# Tuning a minibinder against a bacterial gamma-glutamylcyclotransferase

The starting design is a 74-residue, three-helix minibinder that rests its first and third helices against a helical patch of the glutathione-specific gamma-glutamylcyclotransferase from Rhizobium gallicum. Nothing here has been tested at the bench: structures and effects on binding alike are computed.

Target: MSFTPEFRIQGKNMWIFTYGSLMGDGWEREFGCLRREVATLVGYTRSFTKASTANWGSKSTPCPTLRIVPQTSAKCLGIAFEFEGDAAGPLKYLAAREGTNFDPIEVTIELASRAAVEARTYIYSGTNLIKTDNVAETLQMLKSARGTSGTGSQYLRKVYDTLKREGIDDGAVDDLWNEFCR

Starting design: MELTPRHRGLLGPAVAQKLREIFPDDDSSYEGADEPTDPEAAFRAFERNLGRPATPEEERAFYADLEAFFREFQ

In binder helix 1, Arg6 meets target Glu30 and Phe31, while Arg20 hydrogen-bonds to the backbone of target Ala96. Helix 3 lays Phe69 and Phe73 on the same patch. A long loop reaches further, placing binder Asp27 in hydrogen bonds with target Asn101, Tyr124 and Asn128.

## Trial 1: Gly9Leu + Pro13Ala + Asn49His

In helix 1, Gly9 grazes target Tyr93 and Pro13 rests on target Tyr93, Ala96 and Arg97. In helix 2, Asn49 hydrogen-bonds to target Thr148. Predicted binding is greatly improved, and this variant becomes the parent, the design that further edits build on.

Leu9 lies against target Trp27, Glu30 and Tyr93, Ala13 keeps target Tyr93 and Ala96, and His49 only brushes target Ala54. Covering aromatic surface and replacing two poor helix formers could both help, but the edits share the credit.

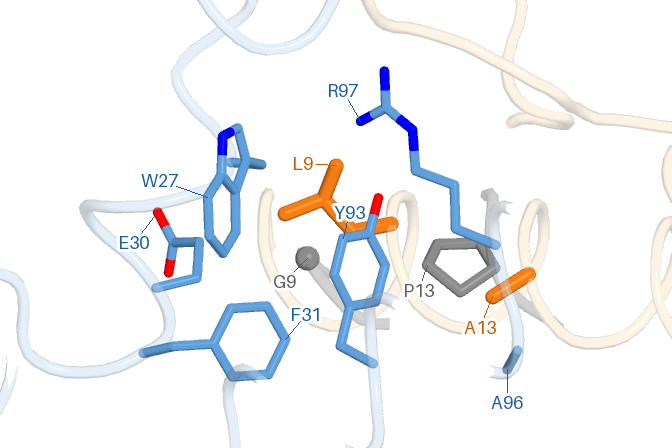
Pro13Ala and Gly9Leu near target Trp27, Glu30, Tyr93 and Ala96, with old side chains gray, new ones orange and target residues blue. Throughout, dashed lines are the polar contacts of just the one model drawn; only those that persist from model to model count as bonds in the text.

## Trial 2: Asp26Ala

Loop residue Asp26 only skims target Thr53, Ala54 and Lys59. With alanine there, predicted binding is sharply reduced. Ala26 has no lasting contact, the binder shifts, and its Asp27 loses hydrogen bonds to target Asn101 and Tyr124. Asp26 may help position the loop.

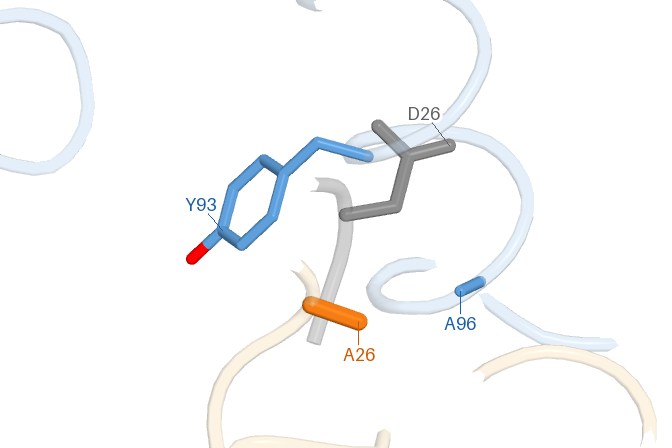
Asp26Ala with target Tyr93 and Ala96, the old binder overlaid on the new pose.

## Trial 3: Glu35Gln + Glu72Val + Phe73Glu

The loop's Glu35 grazes target Tyr93. In helix 3, the Glu72 backbone hydrogen-bonds to target Lys92, and Phe73 covers target Phe31, Lys92 and Tyr93. These edits reduce predicted binding. Gln35 and Val72 hold no contact, while Glu73 forms a salt bridge with target Lys92, probably a poor exchange for aromatic packing.

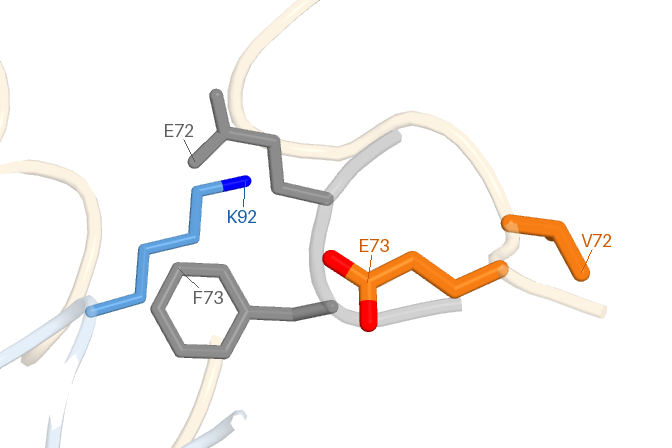
Phe73Glu and Glu72Val beside target Lys92, the old binder overlaid on the new pose.

## Trial 4: Ser29Met + Glu31Gln + Phe69Gln

In the loop, Ser29 hydrogen-bonds to target Asn55 and Arg97, and Glu31 to target Ser21. Binder Phe69 sits on target Ala96. Predicted binding is greatly reduced, and the binder cannot be placed reliably. Disturbing the loop's hydrogen bonds is one possible cause.

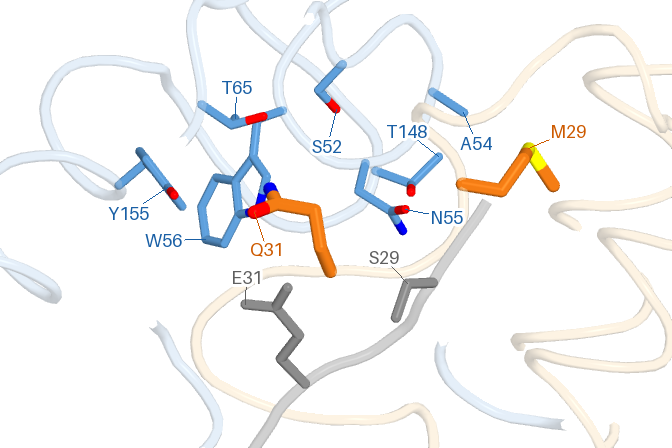
Glu31Gln and Ser29Met overlaid on the parent's pose, near target Ser52, Asn55 and Trp56.

## Trial 5: Tyr30Asp + Phe69Leu

The loop's Tyr30 lightly touches target Asn55 and Arg97, while Phe69 leans on target Ala96. The pair strongly reduces predicted binding. Asp30 gains a salt bridge to target Lys50 and a hydrogen bond to target Ser52, but Leu69 loses contact and the binder moves. The new bonds seem to come at the expense of those made by binder Ser29 and Glu31.

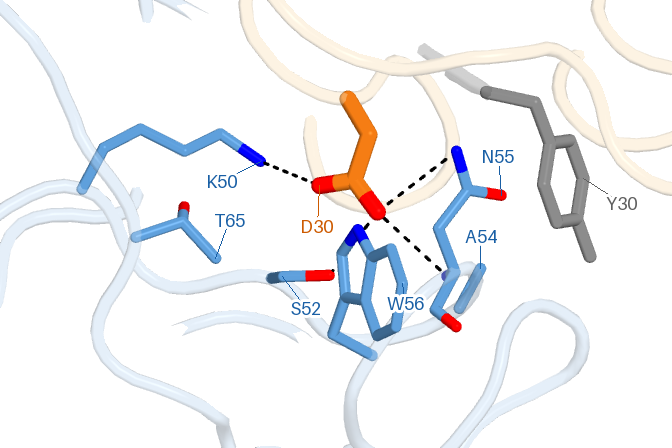
Tyr30Asp near target Lys50 and Ser52, the old binder overlaid on the new pose.

## Trial 6: Leu9Ser + Gln17Ala + Pro36Glu

Leu9 covers target Trp27, Glu30 and Tyr93, Gln17 in the same helix brushes target Ala96, and the loop's Pro36 has no regular partner. Predicted binding is much reduced, with no dependable pose. Serine probably leaves the aromatic patch uncovered, and losing proline may loosen the loop.

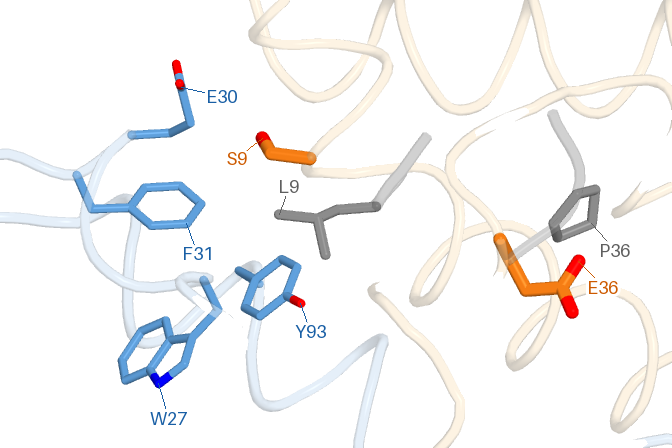
Leu9Ser and Pro36Glu, with target Trp27, Glu30, Phe31 and Tyr93.

## Trial 7: Arg20Pro + Asp27Ser

Arg20 hydrogen-bonds to the target backbone at Ala96 and Arg97, and binder Asp27 to target Asn101, Tyr124 and Asn128. The result is a large reduction in predicted binding, and no trustworthy placement emerges. Proline may distort helix 1, and serine is unlikely to reproduce the carboxylate's network.

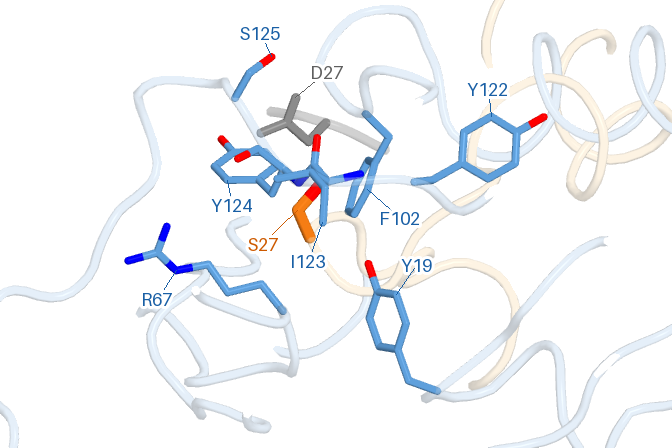
Asp27Ser overlaid on the parent's pose, with target Phe102, Tyr122 and Tyr124.

## Trial 8: Leu9Ala + Leu10Tyr + Tyr30Phe

Leu9 spans target Trp27, Glu30 and Tyr93, its neighbor Leu10 meets target Phe31, and Tyr30 skims target Asn55 and Arg97. Predicted binding is heavily reduced. Tyr10 adds target Tyr93 and Phe30 grazes target Arg97, but Ala9 keeps only target Glu30, and binder Phe73 loses both aromatic partners. Alanine may be too small, and the new tyrosine may crowd Phe73.

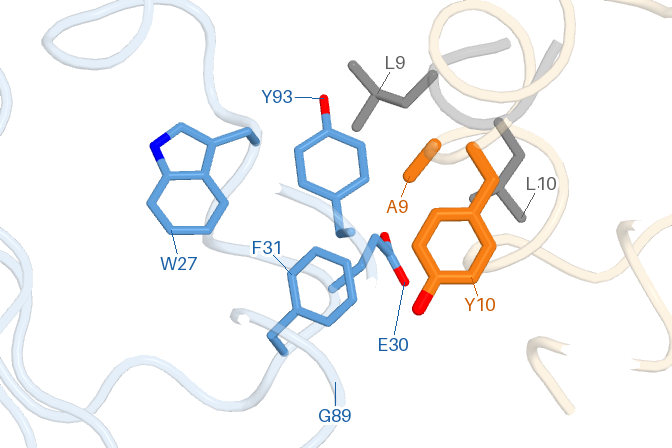
Leu9Ala and Leu10Tyr against target Trp27, Glu30, Phe31 and Tyr93.

## Trial 9: Ser28Phe

In the loop, Ser28 makes glancing contact with target Ala54, Asn55 and Arg97. This edit improves predicted binding and joins the parent. Phe28 settles against target Ala54 and Asn55, suggesting that a broad ring covers loop surface that serine hardly reaches.

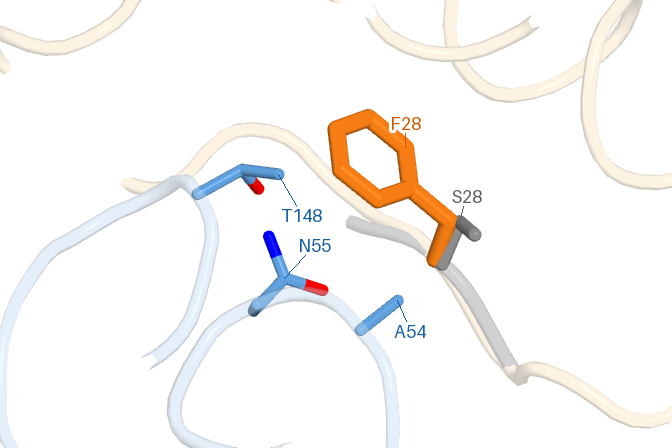
Ser28Phe beside target Ala54, Asn55 and Thr148.

## Trial 10: Arg20Val

Arg20 holds the target backbone at Ala96 and Arg97 and lies over target Gly99. Predicted binding is reduced with valine. Val20 just reaches target Gly99 and Thr100, and its side chain cannot hydrogen-bond, which likely explains the cost.

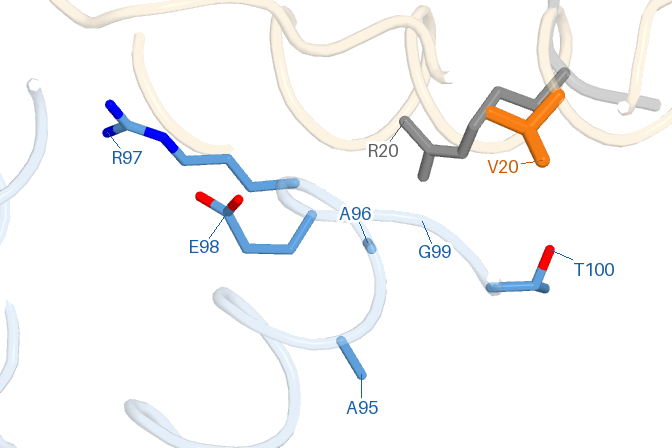
Arg20Val along target Ala95 through Thr100.

## Trial 11: Leu10Glu + Asp26Glu

In the current parent, Leu10 brushes target Phe31 and Tyr93, and Asp26 skims target Thr53, Lys59 and Asn128. Together the edits reduce predicted binding. Glu26 gains a hydrogen bond to target Thr53 and a salt bridge to target Lys59, while Glu10 stays loosely beside the two rings. A charge in that hydrophobic setting may outweigh the gains.

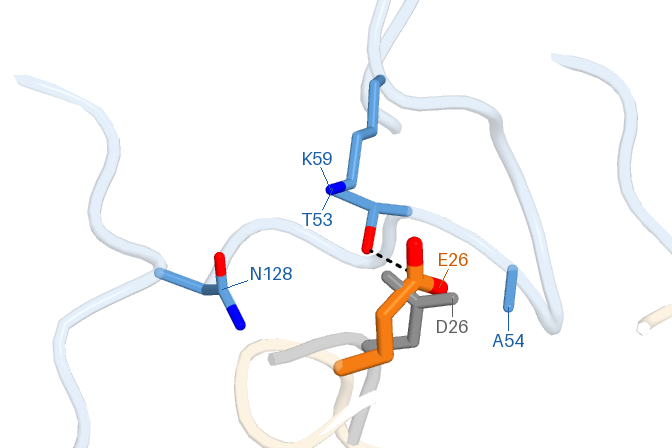
Asp26Glu near target Thr53, Lys59 and Asn128.

## Trial 12: Arg6Pro + Leu9Ser + Arg20Ala

Along helix 1, Arg6 touches target Glu30, Leu9 covers target Trp27, Glu30 and Tyr93, and Arg20 bonds to the target backbone. Predicted binding is greatly reduced. Pro6 and Ala20 lose touch, and Ser9 retains only target Tyr93, so the helix appears to give up several footholds at once.

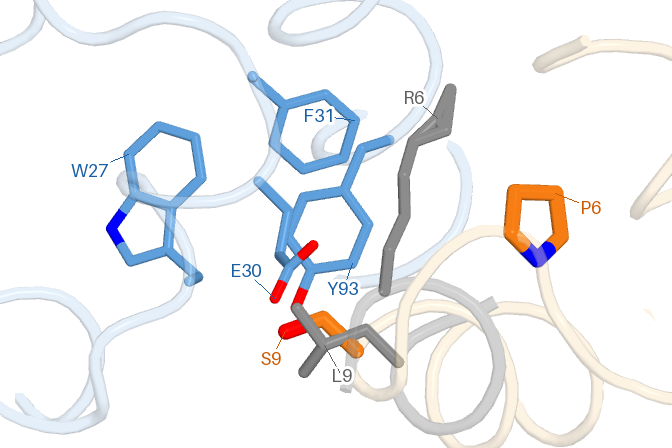
Leu9Ser and Arg6Pro facing target Trp27, Glu30, Phe31 and Tyr93.

## Trial 13: Asp26Val + Phe73Ser

Asp26 sits lightly by target Thr53, Lys59 and Asn128, while Phe73 presses on target Phe31, Lys92 and Tyr93. A steep reduction in predicted binding follows. Val26 finds no stable partner and Ser73 merely grazes target Lys92. As with Asp26Ala, binder Asp27 loses its bonds to target Asn101 and Tyr124, so both loop geometry and aromatic packing may suffer.

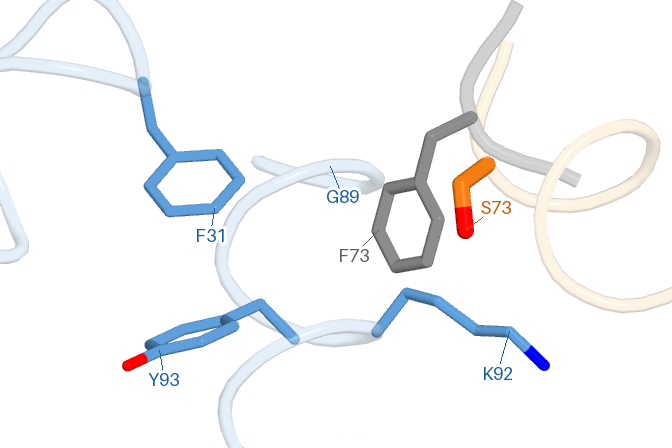
Phe73Ser beside target Phe31, Lys92 and Tyr93.

## Trial 14: Ala13Met + Asp27Val + Phe69Trp

Ala13 fits against target Tyr93, Ala96 and Arg97, and Phe69 shares target Ala96. Binder Asp27 has its hydrogen bonds plus a salt bridge to target Lys50. Predicted binding is severely reduced, leaving the pose uncertain. Valine cannot supply those polar bonds, and two bulkier residues may collide around target Ala96.

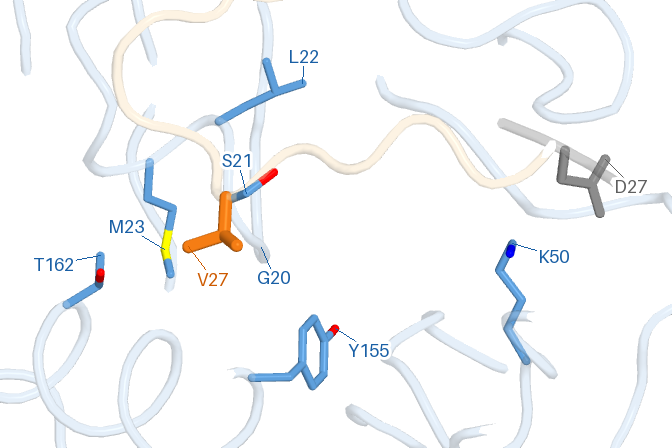
Asp27Val overlaid on the parent's pose, with target Ser21, Lys50 and Tyr155.

## Trial 15: His7Gln + Leu9Phe

His7 in helix 1 has no persistent target contact, while Leu9 rests on target Trp27, Glu30 and Tyr93. Predicted binding is improved, and both edits enter the parent. Gln7 stays free, whereas Phe9 keeps leucine's partners and adds target Asp25 and Gly26. Binder Glu35 also gains a salt bridge to target Arg97. The larger ring is the likelier contributor, though it is not tested alone.

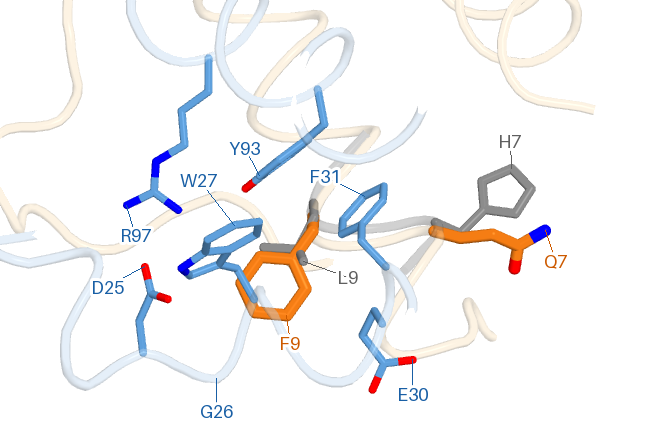
Leu9Phe and His7Gln, with target Asp25, Gly26, Trp27, Glu30 and Tyr93.

## Trial 16: Arg20Asp

Arg20 bonds to the target backbone at Ala96 and Arg97 and lies along target Glu98 and Gly99. Predicted binding is essentially unchanged, so the parent keeps arginine. Asp20 hydrogen-bonds to both backbone and side chain of target Thr100. Set beside valine, this suggests that hydrogen bonding matters more here than the sign of the charge.

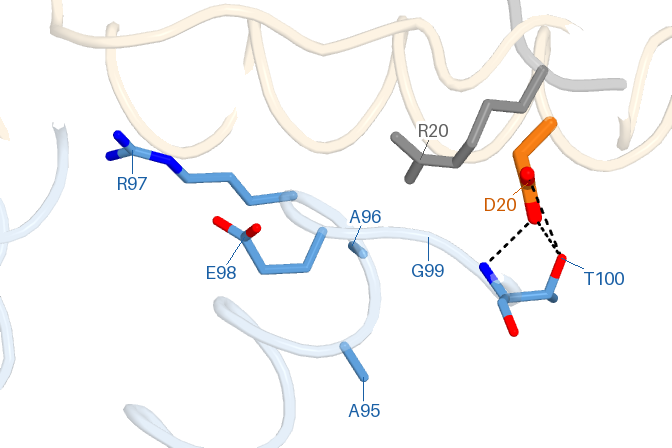
Arg20Asp along target Ala95 through Thr100.

## The final design and what the target wants

The best design comes from trial 15, with predicted binding greatly improved over the start and a confidently modelled interface. It carries His7Gln + Gly9Phe + Pro13Ala + Ser28Phe + Asn49His.

Final design: MELTPRQRFLLGAAVAQKLREIFPDDDFSYEGADEPTDPEAAFRAFERHLGRPATPEEERAFYADLEAFFREFQ

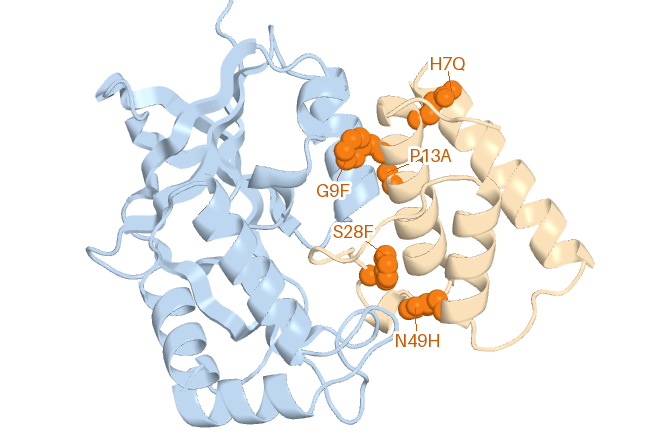
The final complex, with the target pale blue, the binder pale orange and side chains that differ from the start as orange spheres.

The predictions favor hydrophobic cover over target Trp27, Phe31, Tyr93 and Ala96. The binder supplies this with a large side chain at position 9, best of all phenylalanine, alongside leucine at 10, a small alanine at 13 and phenylalanines at 69 and 73, although these preferences rest on combined edits. Single edits support aspartate at 26, an aromatic ring at 28 against target Asn55, and a hydrogen-bonding side chain at 20. The favored designs also keep the loop's polar contacts through binder Asp27, Ser29 and Glu31.

The predictions argue against shrinking position 9, putting charge at 10 or 73, adding prolines at 6 or 20, or removing the carboxylates at 26 and 27. A new salt bridge is no guarantee of better predicted binding when existing packing or hydrogen bonds are lost along the way.